# Fitting a helical minibinder to a lipocalin-like surface

How does a helix grip a surface made largely of β-strands and short side chains? Threonine, alanine and glycine give a partner little to wrap around, and each polar group it covers needs a replacement for the water it loses. That is the problem posed by this site on a lipocalin-like domain-containing protein from Niabella. All structures and binding changes here are computational predictions, with no measurement to confirm them.

Target: MKTISRLFFAAAIVASIGFASCQRTKDALGLDTMYNSLSTGRWVAWTTTTSPGATMDNLPAGGYVSFNKNGTAWAYDGSGQQIGVQHNYSIIDTKTMVFDNVTYKIQENFAGSFKTLTLVNASAGVTTTQAFSR

Starting binder: NELEELIRLFQQMIRLIRQMLQYLRRQLQQLQQQMRNAGGGGGQQRQRIRQQMRALRLRIANYKQILAEYQQLLREAQRALREERRRHHHHHHQ

Modelled complex:
């Protein structure tokens, strides 16, 4: 009895969570506005810093990042040529972003737009910071 | 495992650095060709190309230094993972 009830309940929860979470993520938390802010214009600085480690500048001179509303991102050089590989992102809530399969805490408090985007993850004794600016 | 995640992180950093180095080296090759094609004409153009090549060489040198740092961090993480597995196996079976 309990095992069968848990299976039906779990299946219903997963289906309902999928529908409601997708819709709630975009509508109830204002995440559409965050996606719109990210995808508007060019991000002219992108670095990755690890501690321990170094700071890697991910853009050539004049380069930029564009975030697309569909959850993809690309780096470009100053002539608009795509560089490297496609990046993927998703905004989970106002303080949480997955970028390239790593979950980060968003350091900024979103108030309608981003001028900077600072993502921090701490795992295995290493702090990783993704820093974007426009 | 945390050390496995760290190894994947450093490998990702190394891949990004190598992609940037490949891009910059291609840009340097294009500028070298432009310098040859400019010949003796347009001294101002040749000076601009030399300045761009100098900037690229400096960036390439910097990325090679950062690459070496992450390659060392990766080796250290891999060694630490092997030691952790040996200690956990030894401790678990004693």
């Amino acid at each position: 009895m309990k095992t069968i009830s848990r299976l039906f309940f779990a299946a219903a929860i997963v289906a309902s969570i999928g529908f409601a979470s997708c819709q709630r993520t975009k509508d109830a938390l204002g995440l559409d506005t965050m996606y719109n802010s990210l995808s508007t214009g060019r991000w002219v600085a992108w670095t990755t810093t690890t501690s321990p480690g170094a700071t890697m500048d991910n853009l050539p001179a004049g380069g930029y990042v564009s975030f697309n509303k569909n959850g993809t991102a690309w780096a470009y050089d100053g002539s608009g040529q795509q560089i490297g590989v496609q990046h993927n992102y998703s905004i989970i809530d106002t303080k949480t972003m997955v970028f390239d399969n790593v979950t980060y805490k968003i350091q900024e408090n979103f108030a309608g737009s981003f001028k900077t985007l600072t993502l921090v993850n701490a795992s295995a004794g290493v702090t990783t910071t993704q820093a974007f600016s426009r | 495992n945390e050390l496995e995640e760290l190894i994947r992180l450093f490998q990702q950093m190394i891949r990004l650095i190598r992609q940037m180095l490949q891009y910059l080296r291609r840009q340097l090759q294009q500028l070298q060709q432009q310098m040859r094609n400019a010949g003796g004409g347009g001294g101002q153009q040749r000076q601009r190309i030399r300045q761009q090549m100098r900037a690229l060489r400096l960036r390439i040198a910097n990325y090679k230094q950062i690459l070496a740092e992450y390659q060392q961090l990766l080796r250290e993480a891999q060694r630490a993972l092997r030691e952790e597995r040996r200690r956990h196996h030894h401790h678990h079976h004693q």

The 94-residue minibinder meets the target with two helices. Each variant makes one mutation in the template, the best design so far, and is compared with it.

## Y23->R

What happens when arginine replaces this helix 1 tyrosine?

Result: Predicted binding is far weaker. Y23 lies against target residues P60, D77 and I83 and hydrogen-bonds to D77, whereas the variant cannot be placed reliably. Arginine could in principle pair with D77, but probably makes a poor substitute for a flat ring against proline and isoleucine.

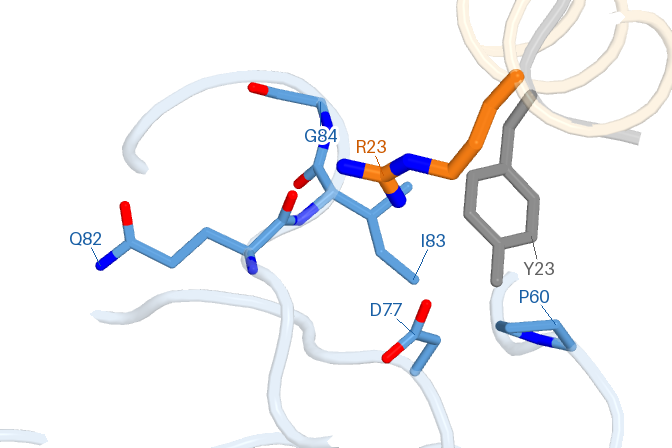
Y23->R near target P60, D77 and I83, with the old side chain gray, the new one orange and target residues blue. Only one of the repeated predictions is pictured each time, with dashes for its possible hydrogen bonds; the text follows the consensus of the predictions, so the two can differ.

## L9->Y

How does tyrosine fare at position 9 of helix 1?

Result: The mutation is predicted to destabilize the complex severely. L9 rests on the target's T128, and with tyrosine no dependable binding mode emerges. The longer side chain may bring its hydroxyl to a spot without room or a partner.

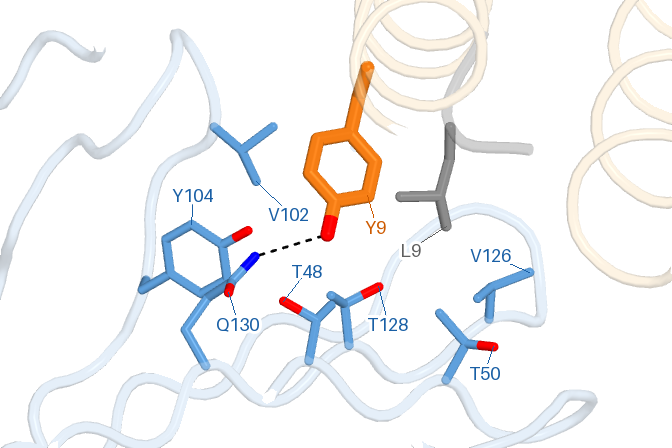
L9->Y among target T48, T50, V102, Y104 and T128.

## Y70->W

What does a larger ring do here on helix 2?

Result: Predicted affinity decreases sharply. Y70 covers target T50, G53 and A54, hydrogen-bonding to T50 and the A54 backbone. The variant docks differently, with W70 against target S21 and hydrogen-bonded to T25, which suggests that the indole fits the original site poorly.

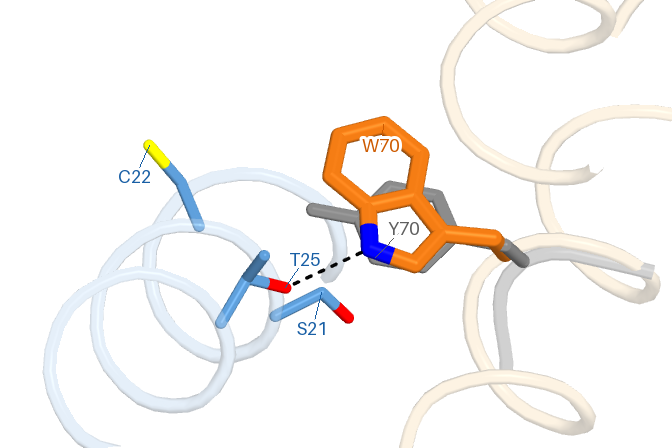
Y70->W with target S21, C22 and T25.

## Y63->W

And tryptophan at position 63 of helix 2?

Result: This variant is far inferior by the score. Y63 leans on the target's M56 and hydrogen-bonds to the backbone of D57, while the W63 model finds no convincing placement. The wider ring may be too bulky for this stretch of strand.

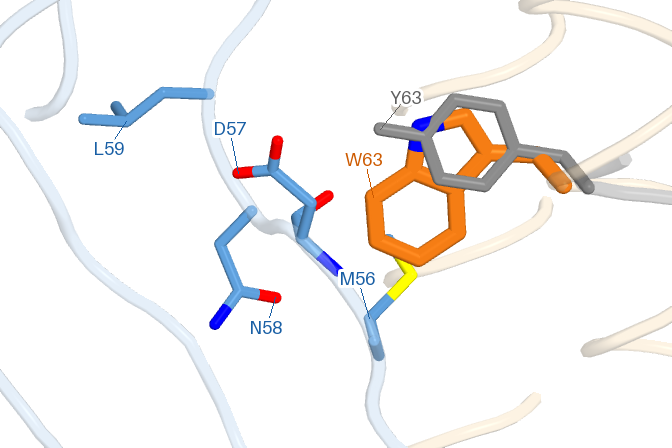
Y63->W beside target M56, D57, N58 and L59.

## L73->F

What does phenylalanine do at this edge position of helix 2?

Result: Predicted binding is about the same. L73 only grazes target P52 and G53. F73 settles against G53, and binder L9 picks up target V102, but the extra contact brings no clear benefit. The starting design remains the template.

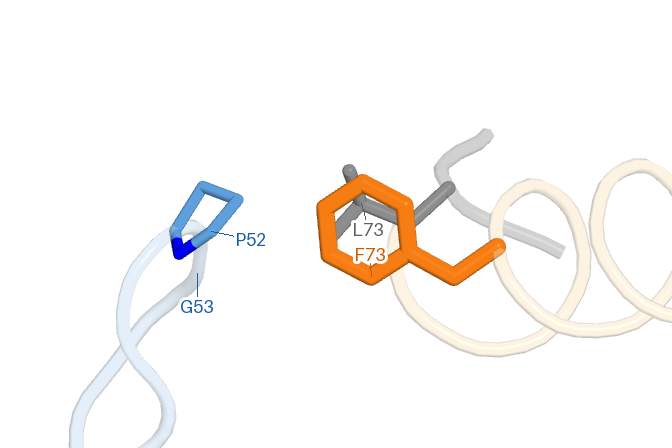
L73->F next to target P52 and G53.

## Q12->N

What follows from shortening this helix 1 amide?

Result: The mutation is predicted to improve binding. Q12 scarcely reaches the target's D100, whereas N12 hydrogen-bonds to its backbone. The shorter, less flexible side chain plausibly holds the amide at a better distance. The start of helix 1 also gains contacts, E2 with target S123, L3 with A124 and E5 with V102, although M20 leaves target M56. This variant becomes the template.

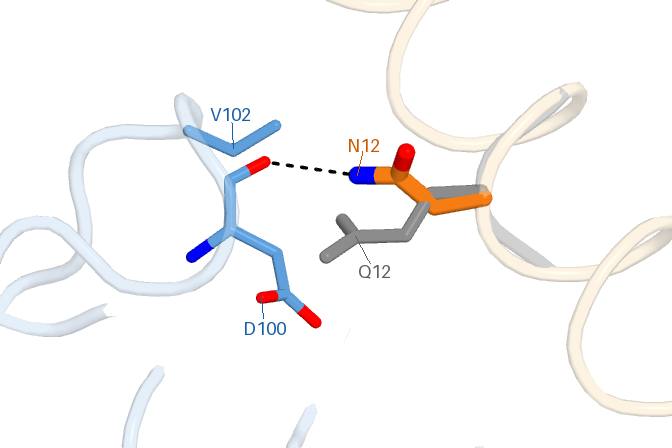
Q12->N with target D100 and V102.

## Y23->D

How does a small acid fare at position 23?

Result: Predicted affinity falls steeply, and the variant has no well-defined position on the target. Aspartate lacks the ring that covers target P60 and I83, and would bring a negative charge near D77. Since arginine fares as badly, the lost tyrosine probably matters more than the sign of the charge.

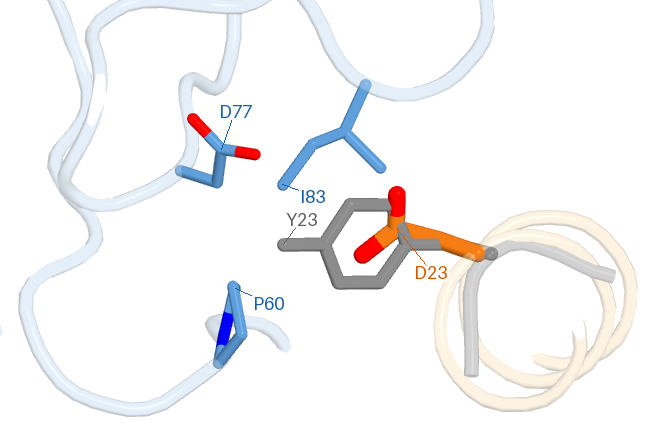
Y23->D near target P60, D77 and I83.

## E69->F

What happens when a ring replaces this helix 2 glutamate?

Result: The score is essentially unchanged. E69 only brushes target G53 and A54. F69 lies on G53, and binder L16 gains target M56. As at position 73, a ring on this glycine seems to add little, and the template stays.

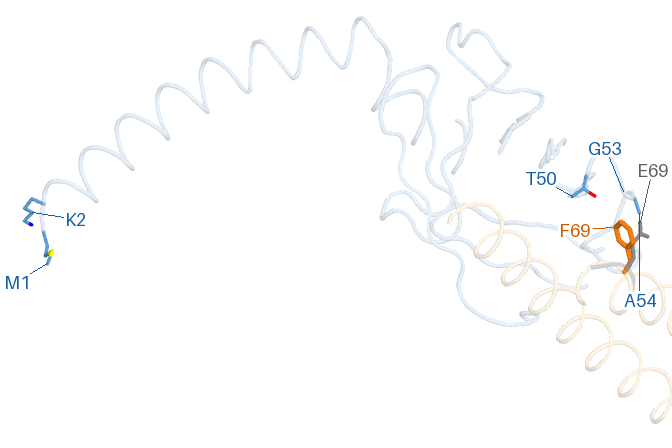
E69->F near target T50, G53 and A54.

## E2->V

What does valine do at the start of helix 1?

Result: Predicted binding is weaker. E2 contacts target S123 and A124 and hydrogen-bonds to the A124 backbone, while V2 keeps only a nonpolar contact with A124. Binder L3 also loses target A124 and L9 loses Y104, although M20 regains M56. The hydrogen bond may help pin down this end of the helix.

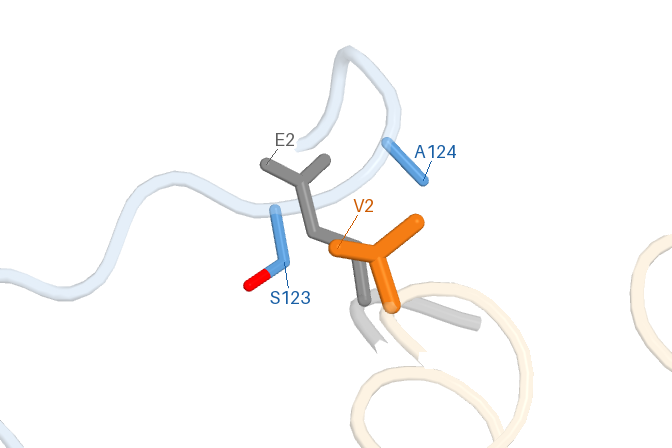
E2->V beside target S123 and A124.

## L9->F

How does phenylalanine compare with leucine at position 9?

Result: Predicted affinity holds about level. In this template L9 touches target V102, Y104, N121 and T128; F9 keeps T128 and turns to T50. Binder L16 and I66 gain contacts while E2, L3 and E5 lose some. A ring can apparently fit, pointing to the hydroxyl as tyrosine's problem, though that variant had a different template. L9 stays.

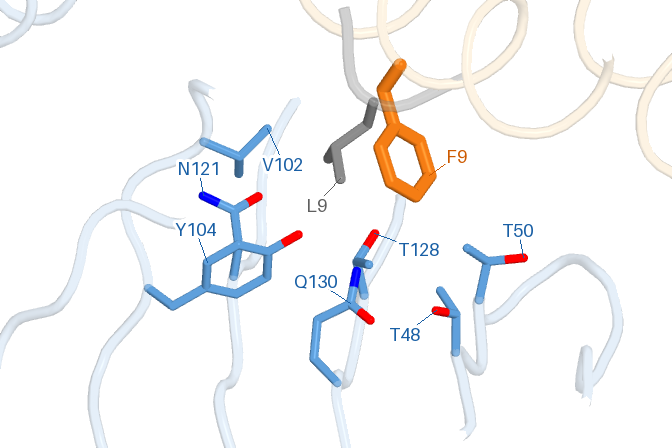
L9->F among target T50, V102, Y104, N121 and T128.

## I17->M

What changes with an unbranched side chain here on helix 1?

Result: There is little effect on predicted binding. Both I17 and M17 sit against the target's M56. Binder M13 and L16 gain contacts while M20 loses target N58, so the hydrophobic face seems simply to rearrange. I17 is retained.

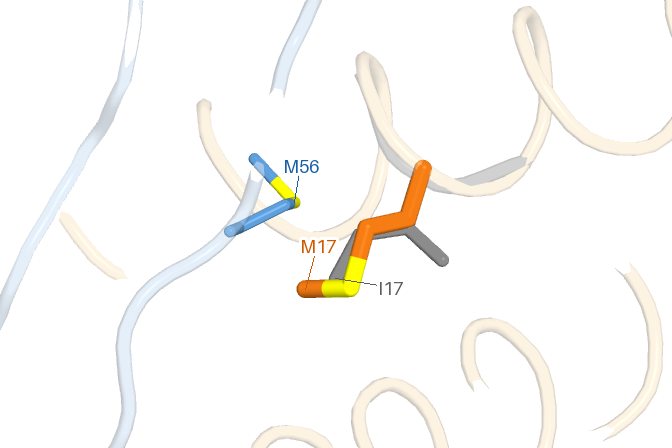
I17->M against target M56.

## Y70->F

What happens when Y70 loses its hydroxyl?

Result: The variant scores about the same as the template. F70 still rests on target T50 but gives up the hydrogen bonds to T50 and the A54 backbone. Alongside the tryptophan result, this suggests that ring size matters more than those bonds. Y70 stays.

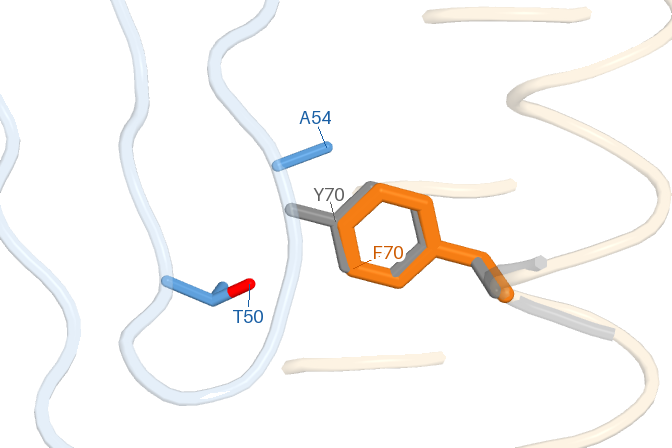
Y70->F with target T50 and A54.

## R8->M

How does methionine compare with this helix 1 arginine?

Result: The predicted stability of the complex hardly changes. R8 hydrogen-bonds to the backbone of target N101, whereas M8 lies against V102. The polar and nonpolar contacts may be worth about the same, and R8 is kept.

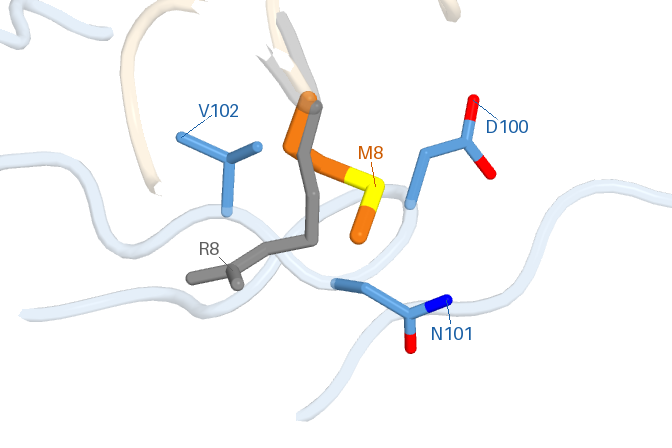
R8->M near target D100, N101 and V102.

## L6->I

What does moving the branch point do at position 6?

Result: Predicted binding is comparable. L6, on helix 1, touches target V126, and I6 adds S123. Binder L73 gains target P52, while L3 loses A124 and L9 loses Y104. Either aliphatic shape appears adequate, and the template is unchanged.

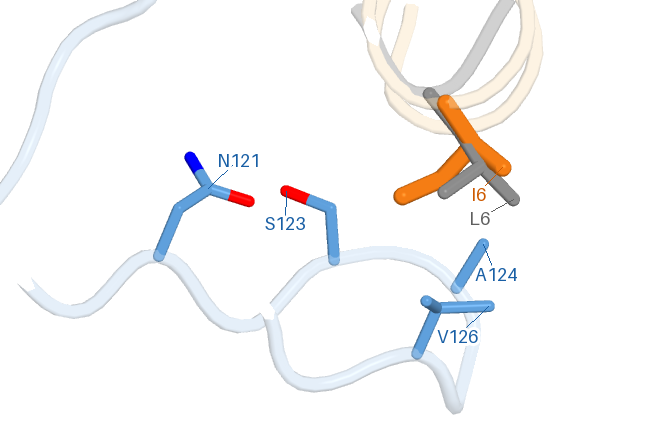
L6->I beside target S123 and V126.

## L73->M

How does methionine fare at position 73?

Result: Predicted affinity increases. L73 has no lasting target contact in this template, while M73 reaches G53. Binder L16 gains target M56 and N58, and I66 gains M56. In exchange, M13 leaves M56, M20 leaves N58, and Y70 loses its bond to the A54 backbone.

Touching G53 cannot be the whole explanation, since F73 does so without benefit on the starting template. Flexible methionine may let the helices settle more favorably. This variant becomes the template, carrying Q12->N/L73->M.

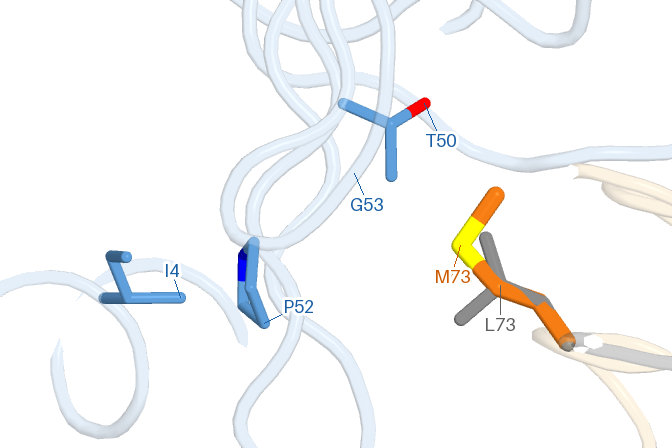
L73->M near target T50, P52 and G53.

## Y63->W with N12 and M73

How does this tryptophan behave in the updated template?

Result: It is again predicted to impair binding severely. Y63 still contacts target M56 and bonds to the D57 backbone, and W63 again leaves the binder without a reliable placement. The repeat suggests a local problem with fitting the indole.

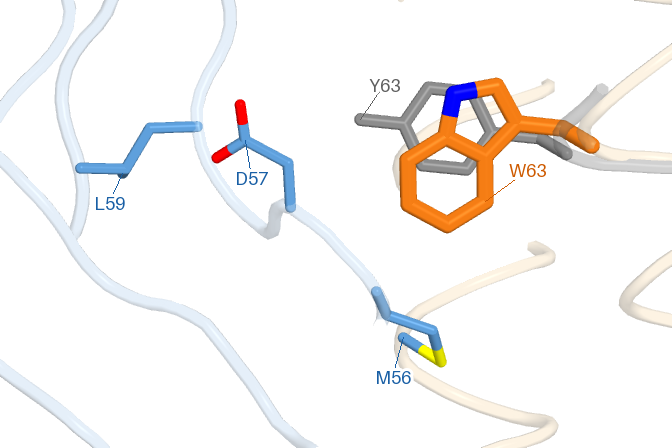
Y63->W beside target M56, D57 and L59.

## Q19->Y

What does tyrosine do in place of this helix 1 glutamine?

Result: Predicted affinity is much the same. Q19 and Y19 both lie against target G84 and V85. The ring finds no new partner, suggesting that glutamine already covers what this loop offers. Q19 stays.

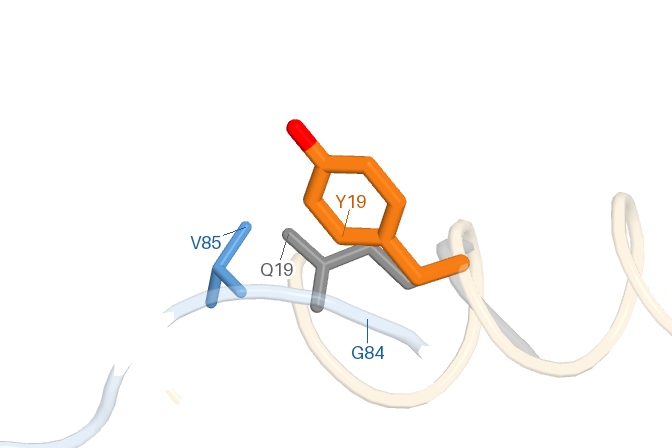
Q19->Y against target G84 and V85.

## E2->F

How does a large nonpolar residue fare at position 2?

Result: The mutation is predicted to destabilize the complex. F2 only skims target S123 and A124, losing E2's backbone hydrogen bond, and binder L16 loses target M56. Both valine and phenylalanine fall short, which supports a role for the polar contact. E2 is kept.

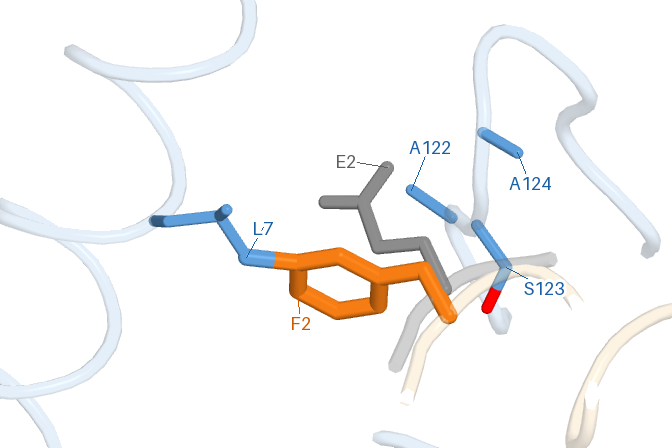
E2->F near target S123 and A124.

## Y63->N

What happens with a small amide at position 63?

Result: Predicted binding is roughly unchanged. N63 keeps neither of Y63's contacts with target M56 and D57, and binder I66 also leaves M56. However, binder R59 now hydrogen-bonds to the D57 backbone and Y70 regains its bond to A54, which may compensate. Tryptophan's penalty therefore probably reflects bulk more than lost tyrosine contacts. Y63 stays.

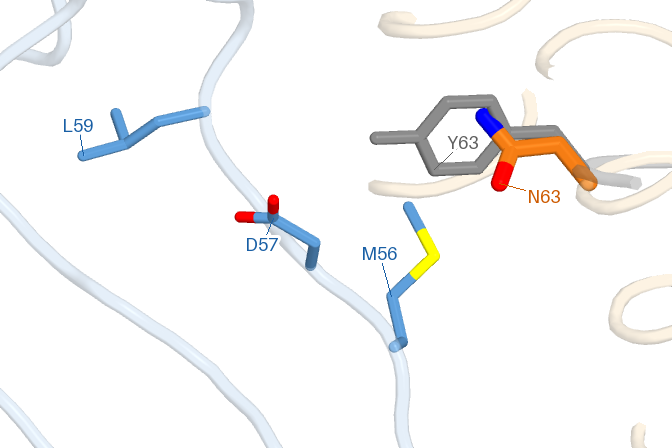
Y63->N beside target M56, D57 and L59.

## The final design

The best design is Q12->N/L73->M. It is far superior to the start by the score, and its interface is predicted with confidence.

Final binder: NELEELIRLFQNMIRLIRQMLQYLRRQLQQLQQQMRNAGGGGGQQRQRIRQQMRALRLRIANYKQILAEYQQMLREAQRALREERRRHHHHHHQ

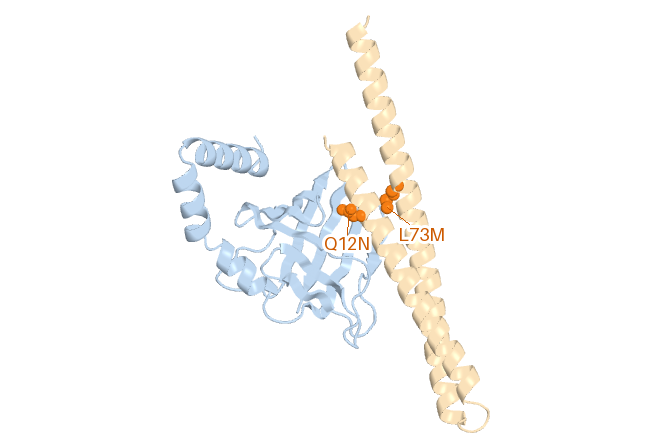
The final complex, with the target pale blue, the binder pale orange and the mutated side chains as orange spheres.

## What this target wants

Along helix 1, the predictions favor polar contacts with the target's backbone: glutamate at binder position 2 for A124, and asparagine at 12 for D100. Between and beyond them runs a nonpolar face of L6, L9, M13, L16, I17 and M20, covering target V126, V102, T128, T48, M56 and L59. Similar nonpolar residues are tolerated at 6, 9 and 17. Tyrosine is favored at 23, where it both covers target P60 and I83 and bonds to D77.

On helix 2, the models prefer a tyrosine- or phenylalanine-sized ring at 70 against target T50, and methionine at 73 by G53. Position 63 accepts tyrosine or asparagine.

The predictions argue against tryptophan at 63 or 70, tyrosine at 9, arginine or aspartate at 23, and nonpolar replacements for E2. Extra rings at 19, 69 and 73 bring no computed gain, so side-chain fit appears to matter more on this surface than added bulk.